Side-chain replacements in a minibinder against a bacterial OB-fold protein

The surface covered by the binder lay on a bacterial OB-fold nucleic acid binding domain-containing protein, where a loop adjoined a helical stretch and small polar side chains sat among aromatic and basic ones. The binder was a helical miniprotein of 66 residues. All structures and outcomes described here were predicted by computation, and none was tested in an experiment.

Target sequence: MKARMWLLGCVALLLAVTSPLQAHHSFAAQFDVNNVQTLVGTITKMEWRSPHAWLYIDVKKDSGEVESWSLEFSSANTLYSRGWRKEDLPIGATVTVTGYGARDPKLHTLSARQVKLPDGKTLFEGAAAAAQGQ

Starting binder sequence: PITLDEVMAEVPNPEAQTEVRMSVANVEAGRVSKAEAVELFGQLIEDYGDAPDPERARRLFEAYLA

Predicted structure:
Amino acid sequence: MKARMWLLGCVALLLAVTSPLQAHHSFAAQFDVNNVQTLVGTITKMEWRSPHAWLYIDVKKDSGEVESWSLEFSSANTLYSRGWRKEDLPIGATVTVTGYGARDPKLHTLSARQVKLPDGKTLFEGAAAAAQGQ
Amino acid sequence: PITLDEVMAEVPNPEAQTEVRMSVANVEAGRVSKAEAVELFGQLIEDYGDAPDPERARRLFEAYLA
Repeated sequence: MKARMWLLGCVALLLAVTSPLQAHHSFAAQFDVNNVQTLVGTITKMEWRSPHAWLYIDVKKDSGEVESWSLEFSSANTLYSRGWRKEDLPIGATVTVTGYGARDPKLHTLSARQVKLPDGKTLFEGAAAAAQGQ
Repeated sequence: PITLDEVMAEVPNPEAQTEVRMSVANVEAGRVSKAEAVELFGQLIEDYGDAPDPERARRLFEAYLA
């Protein structure tokens, strides 16, 4: 009886330890779709990677403070299939990015939904890209 | 000639295989050059981290595209 309770307790603990790994990095756990933000900033880096591409921008506040932001996208292959090109996002370009903010408001990160380029071209993610026929 | 199945044998992760299929489609449609696709493949293999022989996987993918 006591040994069975200890075995069940050990199995439950083992399952609890492994469960957080399965829930990591879900969109809903990291980003808040009710927190839509728009940022204007200067591109410092673009990483064309999988499973997510990342755009890094510096956002200058009215105070003069500069915030470094990390903007999450779909995979590089997905972006290419949507017509995104490396030359659209050069270092030093000023862009306007709209996306969902982090659930932790101290984190300077978005799940990016669109990027407006200086030449007036707009690059869309997800459903907006589908509506544009891209 | 190298087949896509031979490449996929070196890429065990199903999510990575989906990315490789998209990359091939991008090259075939002219959206990405072969050289860019090979570079992205190398990064993909590194990031997923479960390929048993990353250098062999890269060589096979490059040969497949050629």

In helix 2 of the starting binder, E19 hydrogen-bonded to target S50, S75 and N77, while M22, S23 and N26 also met target N77. In the following loop, R31 and V32 rested on target S81 and Y80, respectively. Helix 3 placed L40 against target A76, L44 against target S50, and Q43 and D47 against target R49. Each variant was compared with the best design up to that point, called the reference. Residues belong to the binder unless marked as the target's.

Following R31A and L40N, the binder was predicted to bind less tightly than the starting design. Loop residue R31 had lain against target S81, whereas alanine only grazed target Y80 and R85. In helix 3, asparagine gave up the leucine's contact with target A76 and scarcely reached target Y80. Both replacements removed packing, so their shares of the loss could not be separated.

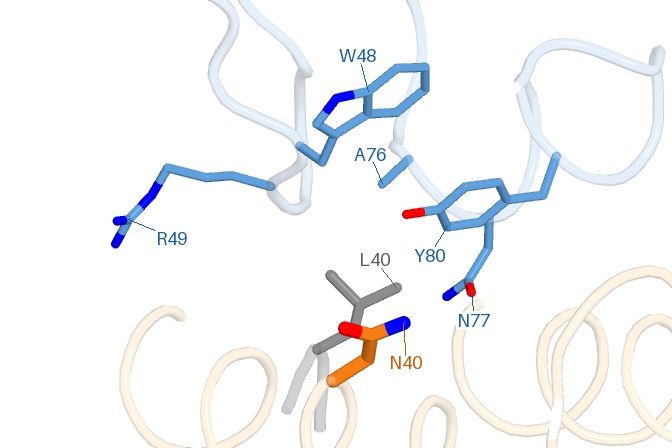
L40N near target W48, R49, A76, N77 and Y80, with the old side chain in gray, the new one in orange and target residues in blue. These views use one predicted model apiece and draw its polar contacts as dashes; the discussion ignores those that don't recur across predictions.

Judged against the reference, still the starting design, the L40F variant had a firmer predicted hold on the target. Leucine had met only target A76, but phenylalanine lay against target W48, R49, S50, A76 and Y80. The broad ring probably filled the space between the target's loop and helix more completely. Elsewhere, M22 gained contact with target T78 and S81, E19 shifted its packing from target S50 to N77 while losing a backbone hydrogen bond to the latter, and D47 lost its salt bridge to target R49. L40F was carried forward.

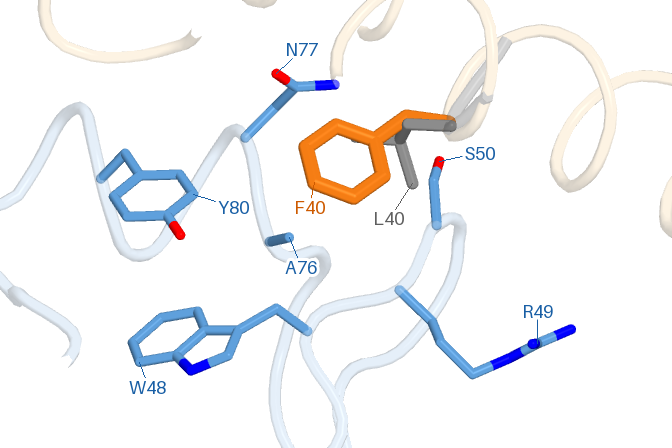
L40F among target W48, R49, S50, A76 and Y80, with the old binder laid onto the new pose.

The computed affinity conferred by I2V and D5A exceeded that of the reference. Position 2 lay in the opening loop and position 5 in helix 1, and neither made lasting contact with the target before or after. The pair shortened a nonpolar side chain and removed a negative charge, but the contacts did not explain the gain. Both replacements joined L40F in the reference.

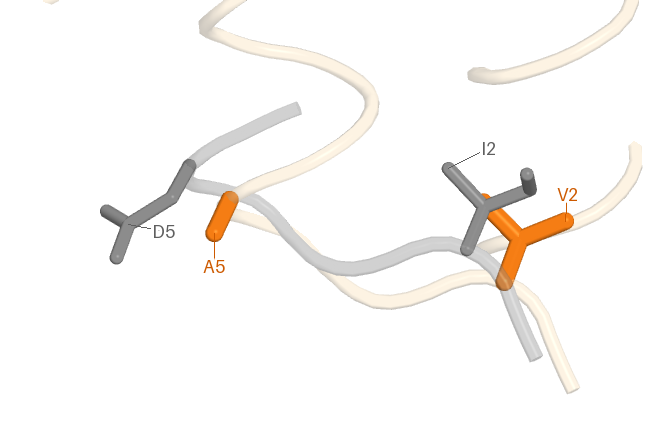
I2V and D5A, with no target residue near enough to be drawn.

With R31Y and A51F, predicted binding worsened. In the reference, R31 spanned target S81 and R85, of which tyrosine kept only the latter. Loop position 51 had no stable target contact as either alanine or phenylalanine. F40 gained contact with target S50, while E19 lost its packing against target N77. This variant alone could not show which replacement was responsible.

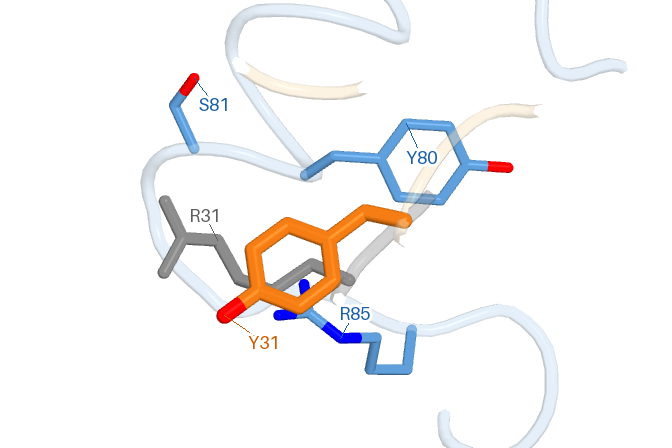
R31Y beside target Y80, S81 and R85.

Following R31Y alone, the binder was expected to bind less tightly than the reference. Tyrosine again retained target R85 and lost target S81, so this replacement was unfavorable even without A51F. The long, flexible arginine may have followed this part of the surface better than a rigid ring could.

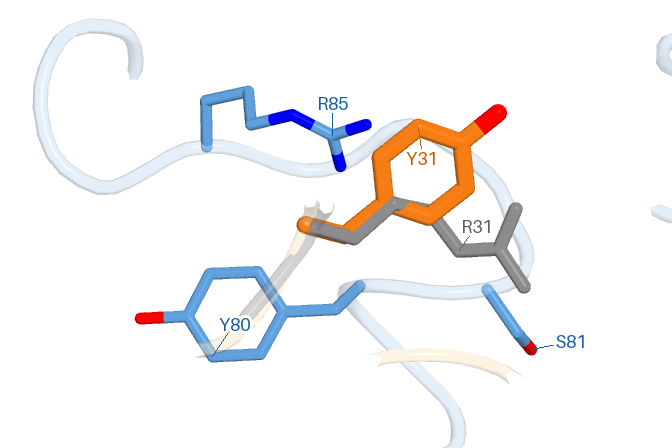
The single replacement R31Y with target Y80, S81 and R85.

Relative to the reference, the L44S variant's modelled hold was looser. The helix 3 leucine had rested on target P51, whereas serine only brushed target S50 and P51. The packing of E19 and the hydrogen bond from S23, both with target N77, also disappeared. A proline ring offers a nonpolar surface, which a small hydroxyl side chain probably covered poorly.

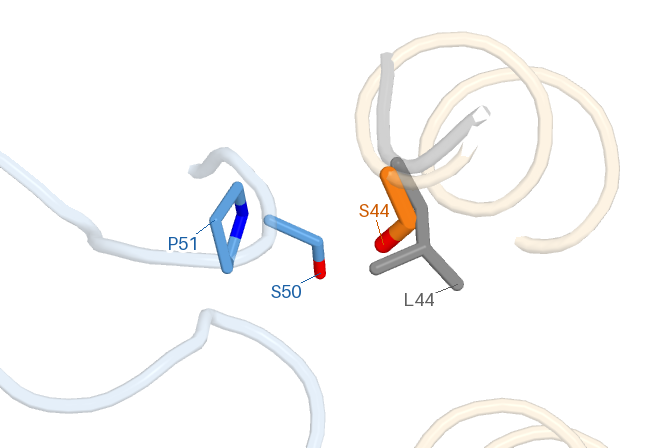
L44S next to target S50 and P51.

The predicted affinity conferred by E19L and S23I trailed that of the reference by a wide margin. In helix 2, E19 had hydrogen-bonded to target S50, S75 and N77, and S23 to target N77. The variant could not be placed reliably on the target, leaving its contacts unknown. Neither new side chain can form hydrogen bonds, a likely handicap on so polar a patch, although their effects were not separated.

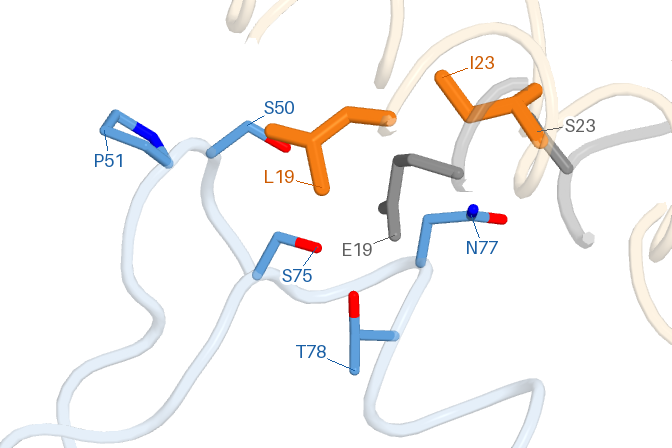
E19L and S23I with target S50, P51, S75, N77 and T78.

With Y48I, computed binding worsened sharply. The binder's Y48, in helix 3, had only skimmed target P51, and isoleucine made no persistent contact. Elsewhere, E19 packing and an N26 hydrogen bond with target N77 were lost, as was a salt bridge from E36 to target K86, while L44 met target S50 and D47 paired with target R49. The tyrosine's own slight contact did not account for so large a loss, and its ring may instead have supported the arrangement of the binder's helices.

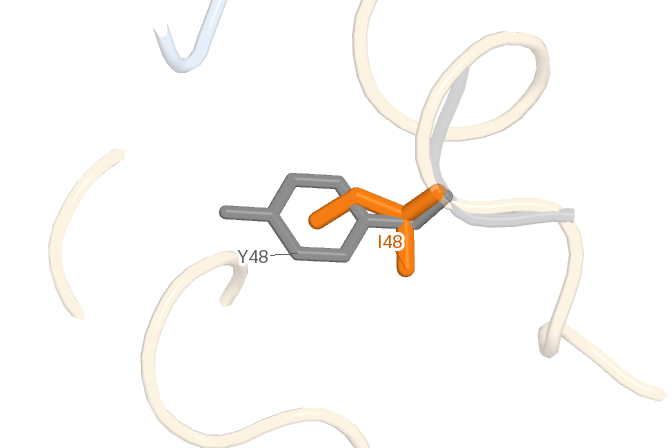
Y48I, with the old binder laid onto the new pose and no target residue close enough to be drawn.

Following S23L and N26D, the binder was predicted to bind far less tightly. Both original helix 2 residues had hydrogen-bonded to target N77, with N26 reaching its backbone as well as its side chain. No dependable bound arrangement emerged for the variant. Leucine lacks the serine hydroxyl, and aspartate exchanges a hydrogen-bond donor for a negative charge, so either could have disrupted these bonds.

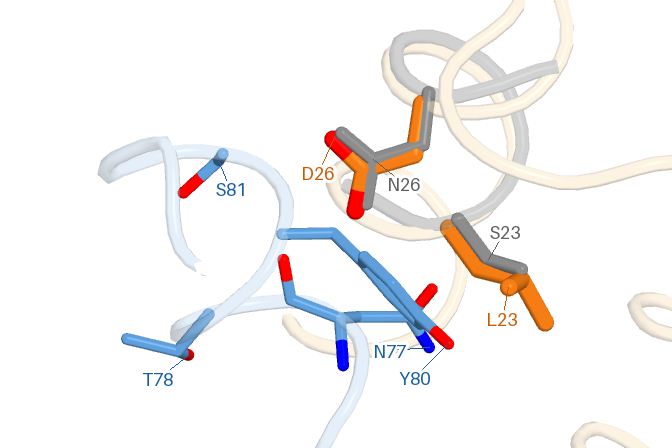
S23L and N26D near target N77, T78, Y80 and S81, with the variant laid onto the earlier design's pose.

Judged against the reference, the Q43H variant's predicted hold was neither firmer nor looser. In helix 3, glutamine had lain along target R49 and hydrogen-bonded to the backbone of target S50. Histidine kept the packing and bonded to target R49 instead. Gains elsewhere, including a backbone hydrogen bond between R31 and target R85, apparently offset losses such as the E36 salt bridge to target K86. The reference kept Q43.

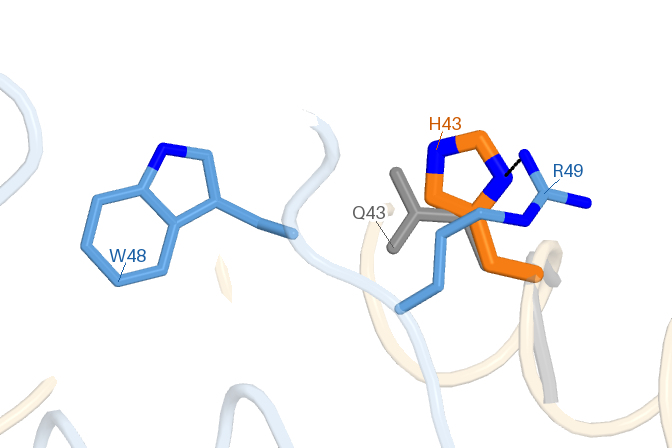
Q43H beside target W48 and R49, with the old binder laid onto the new pose.

The modelled affinity conferred by N26Q and Y48F fell below that of the reference. Glutamine touched target N77 and S81 but lacked the asparagine's hydrogen bonds to target N77, perhaps because its extra methylene displaced the amide. Phenylalanine settled against target H24 and P51, where tyrosine had hardly made contact. That added packing did not make the pair favorable, and neither replacement was isolated.

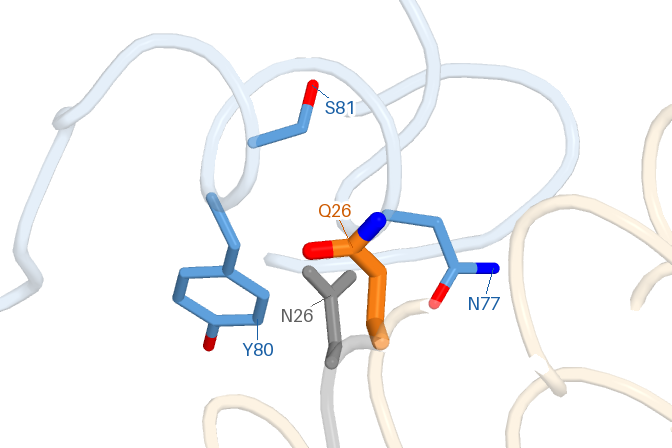
N26Q with target N77, Y80 and S81.

With R31M and F40R, predicted binding worsened greatly. R31 had contacted target S81 and R85, and F40 had nestled among target W48, R49, A76 and Y80, but the variant's position on the target was too uncertain to assign contacts. An arginine at position 40 would bring positive charge into a largely nonpolar site beside target R49. This was a plausible cause, though R31M may have contributed.

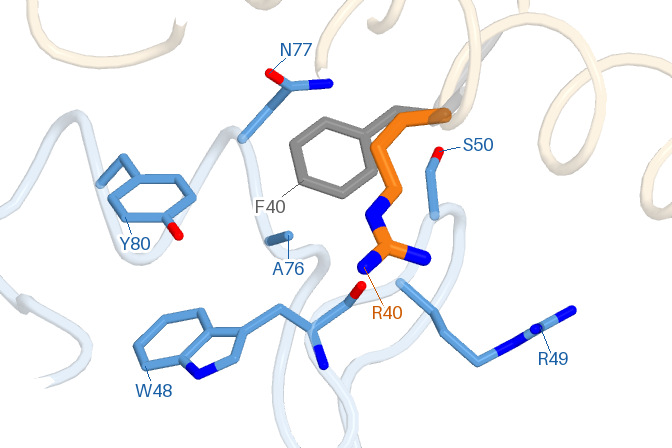
F40R among target W48, R49, A76 and Y80, with the variant laid onto the earlier design's pose.

Following V32I, the binder was expected to bind about as tightly as the reference. Both branched, nonpolar side chains leaned on target Y80 from the binder's loop, and the added carbon found no new partner. Valine appeared sufficient for this contact and was retained.

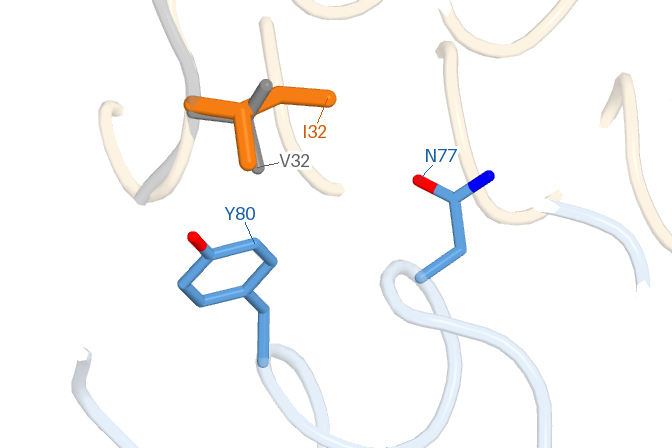
V32I next to target N77 and Y80.

Compared with the reference, the L44Y variant had a looser computed hold. Tyrosine covered target S50 in addition to the leucine's partner, target P51, but S23 lost its hydrogen bond to target N77 and R31 its contact with target S81. The bulkier ring may have nudged other parts of the binder out of position.

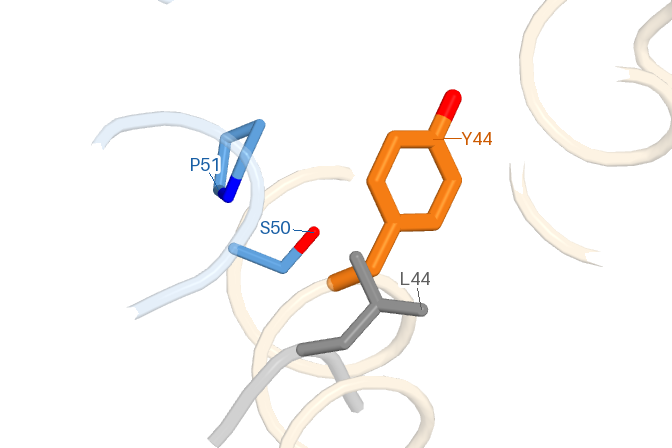
L44Y beside target S50 and P51.

The predicted affinity conferred by L44V trailed far behind that of the reference. Valine met target S50 instead of target P51, and E19 no longer packed against target N77. Nonpolar character alone thus seemed insufficient, with leucine's reach and shape also mattering. The contacts did not explain why valine cost more than serine had.

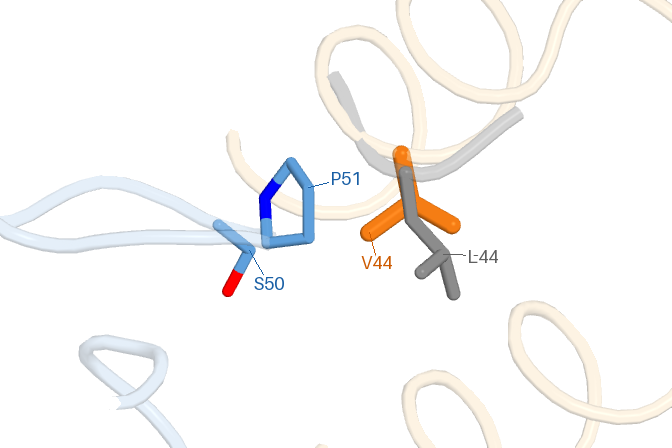
L44V with target S50 and P51.

With E19D and L44F, modelled binding worsened. The shorter aspartate preserved the glutamate's hydrogen bonds to target S50, S75 and N77. Phenylalanine extended the leucine's contact with target P51 to target S50, and R31 parted from target S81. The resemblance to L44Y suggested that the ring was unfavorable, but a cost from E19D could not be excluded.

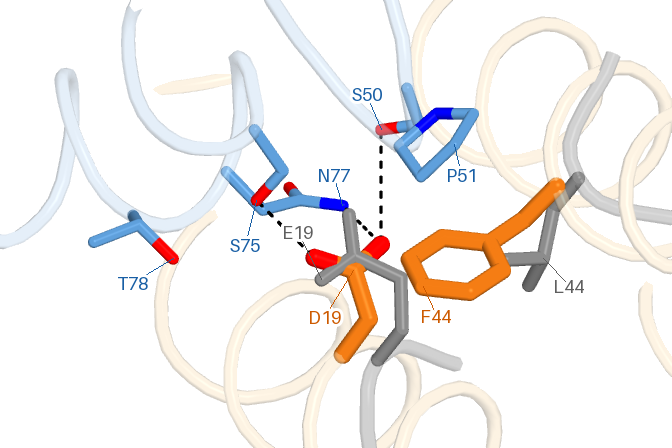
E19D and L44F near target S50, P51, S75, N77 and T78.

Following E19L and N26S, the binder was predicted to bind much less tightly, and no trustworthy model of the complex resulted. Leucine removed the carboxylate that had bonded to target S50, S75 and N77, while serine may have been too short to reproduce the bonds from N26 to target N77. Both variants containing E19L fared very poorly, but each also altered another partner of target N77.

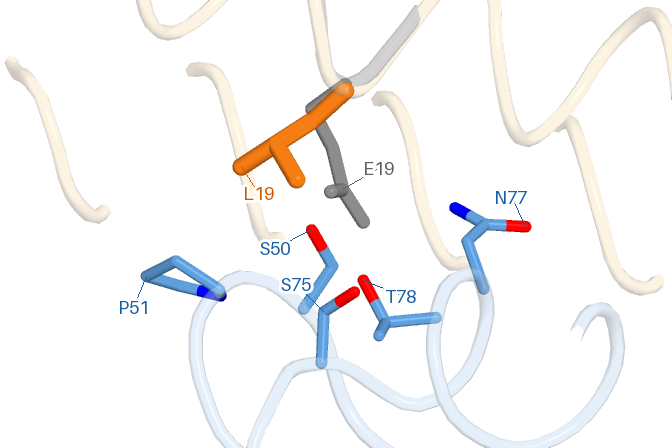
E19L near target S50, S75 and N77, with the variant laid onto the earlier design's pose.

Against the reference, the Q43E variant's predicted hold was looser. Although glutamate might have paired with target R49, it made only marginal contact with target W48 and R49. The glutamine's packing and its bond to the backbone of target S50 were gone, possibly because a carboxylate cannot donate a hydrogen bond as glutamine and histidine can. E36 also exchanged target K86 for target Y80.

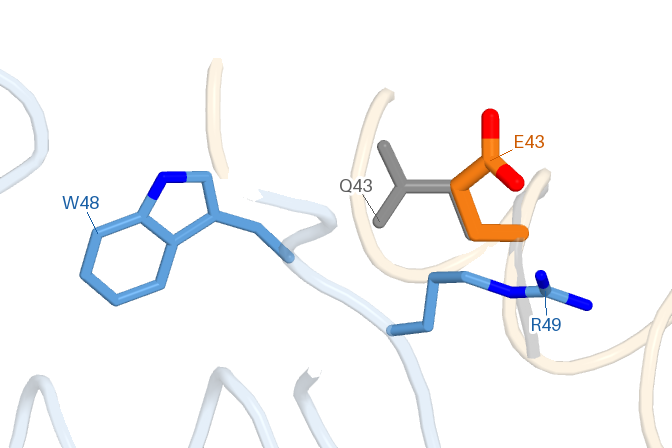
Q43E beside target W48 and R49, with the old binder laid onto the new pose.

The computed affinity conferred by F40L and Q43H fell short of the reference's. Leucine kept target W48, A76 and Y80 but lost target R49, and M22 lost target T78. Histidine again bonded to target R49 in place of the backbone of target S50. Since Q43H alone had been about neutral, removal of the phenylalanine ring was the likelier cause, in agreement with the earlier L40F result.

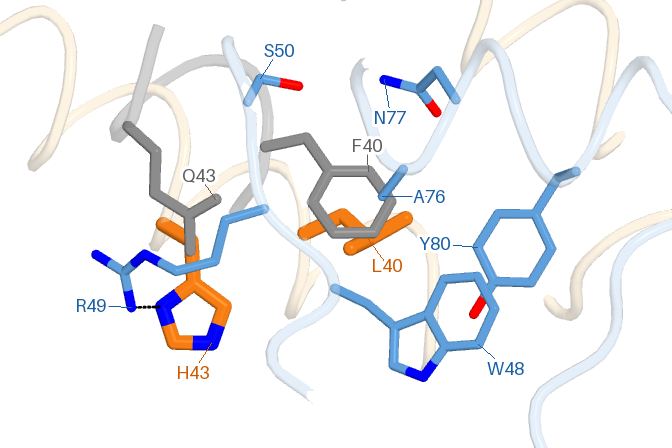
F40L and Q43H among target W48, R49, S50, A76 and Y80.

The best design overall carried I2V, D5A and L40F, and was predicted to bind far better than the starting design.

Final binder sequence: PVTLAEVMAEVPNPEAQTEVRMSVANVEAGRVSKAEAVEFFGQLIEDYGDAPDPERARRLFEAYLA

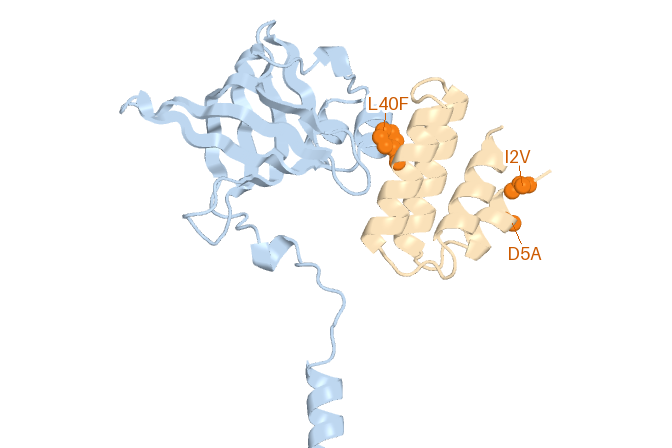
The whole final complex, with the target in pale blue, the binder in pale orange and the side chains that differ from the start as orange spheres.

Taken together, the predictions favored a binder that met target S50, S75 and N77 with polar side chains from helix 2: a carboxylate at position 19, serine at 23 and asparagine at 26, with M22 packed alongside. The evidence for these polar residues came from paired replacements, so it supported the group more firmly than any one member. In helix 3, the predictions favored phenylalanine at 40 among target W48, R49, A76 and Y80, leucine at 44 against target P51, and glutamine or histidine at 43 beside target R49. In the loop, arginine was preferred at 31, and valine or isoleucine served equally at 32. Y48 and the pair V2 and A5 were also favored despite little or no target contact.

The changes to avoid, according to the predictions, were nonpolar side chains in the hydrogen-bonding group around target N77, a smaller or charged residue at 40, smaller or aromatic residues at 44, glutamate at 43, tyrosine at 31 and isoleucine at 48. Added bulk was favored at position 40, where it appeared to fill available space while the side-chain hydrogen bonds to target N77 remained in place.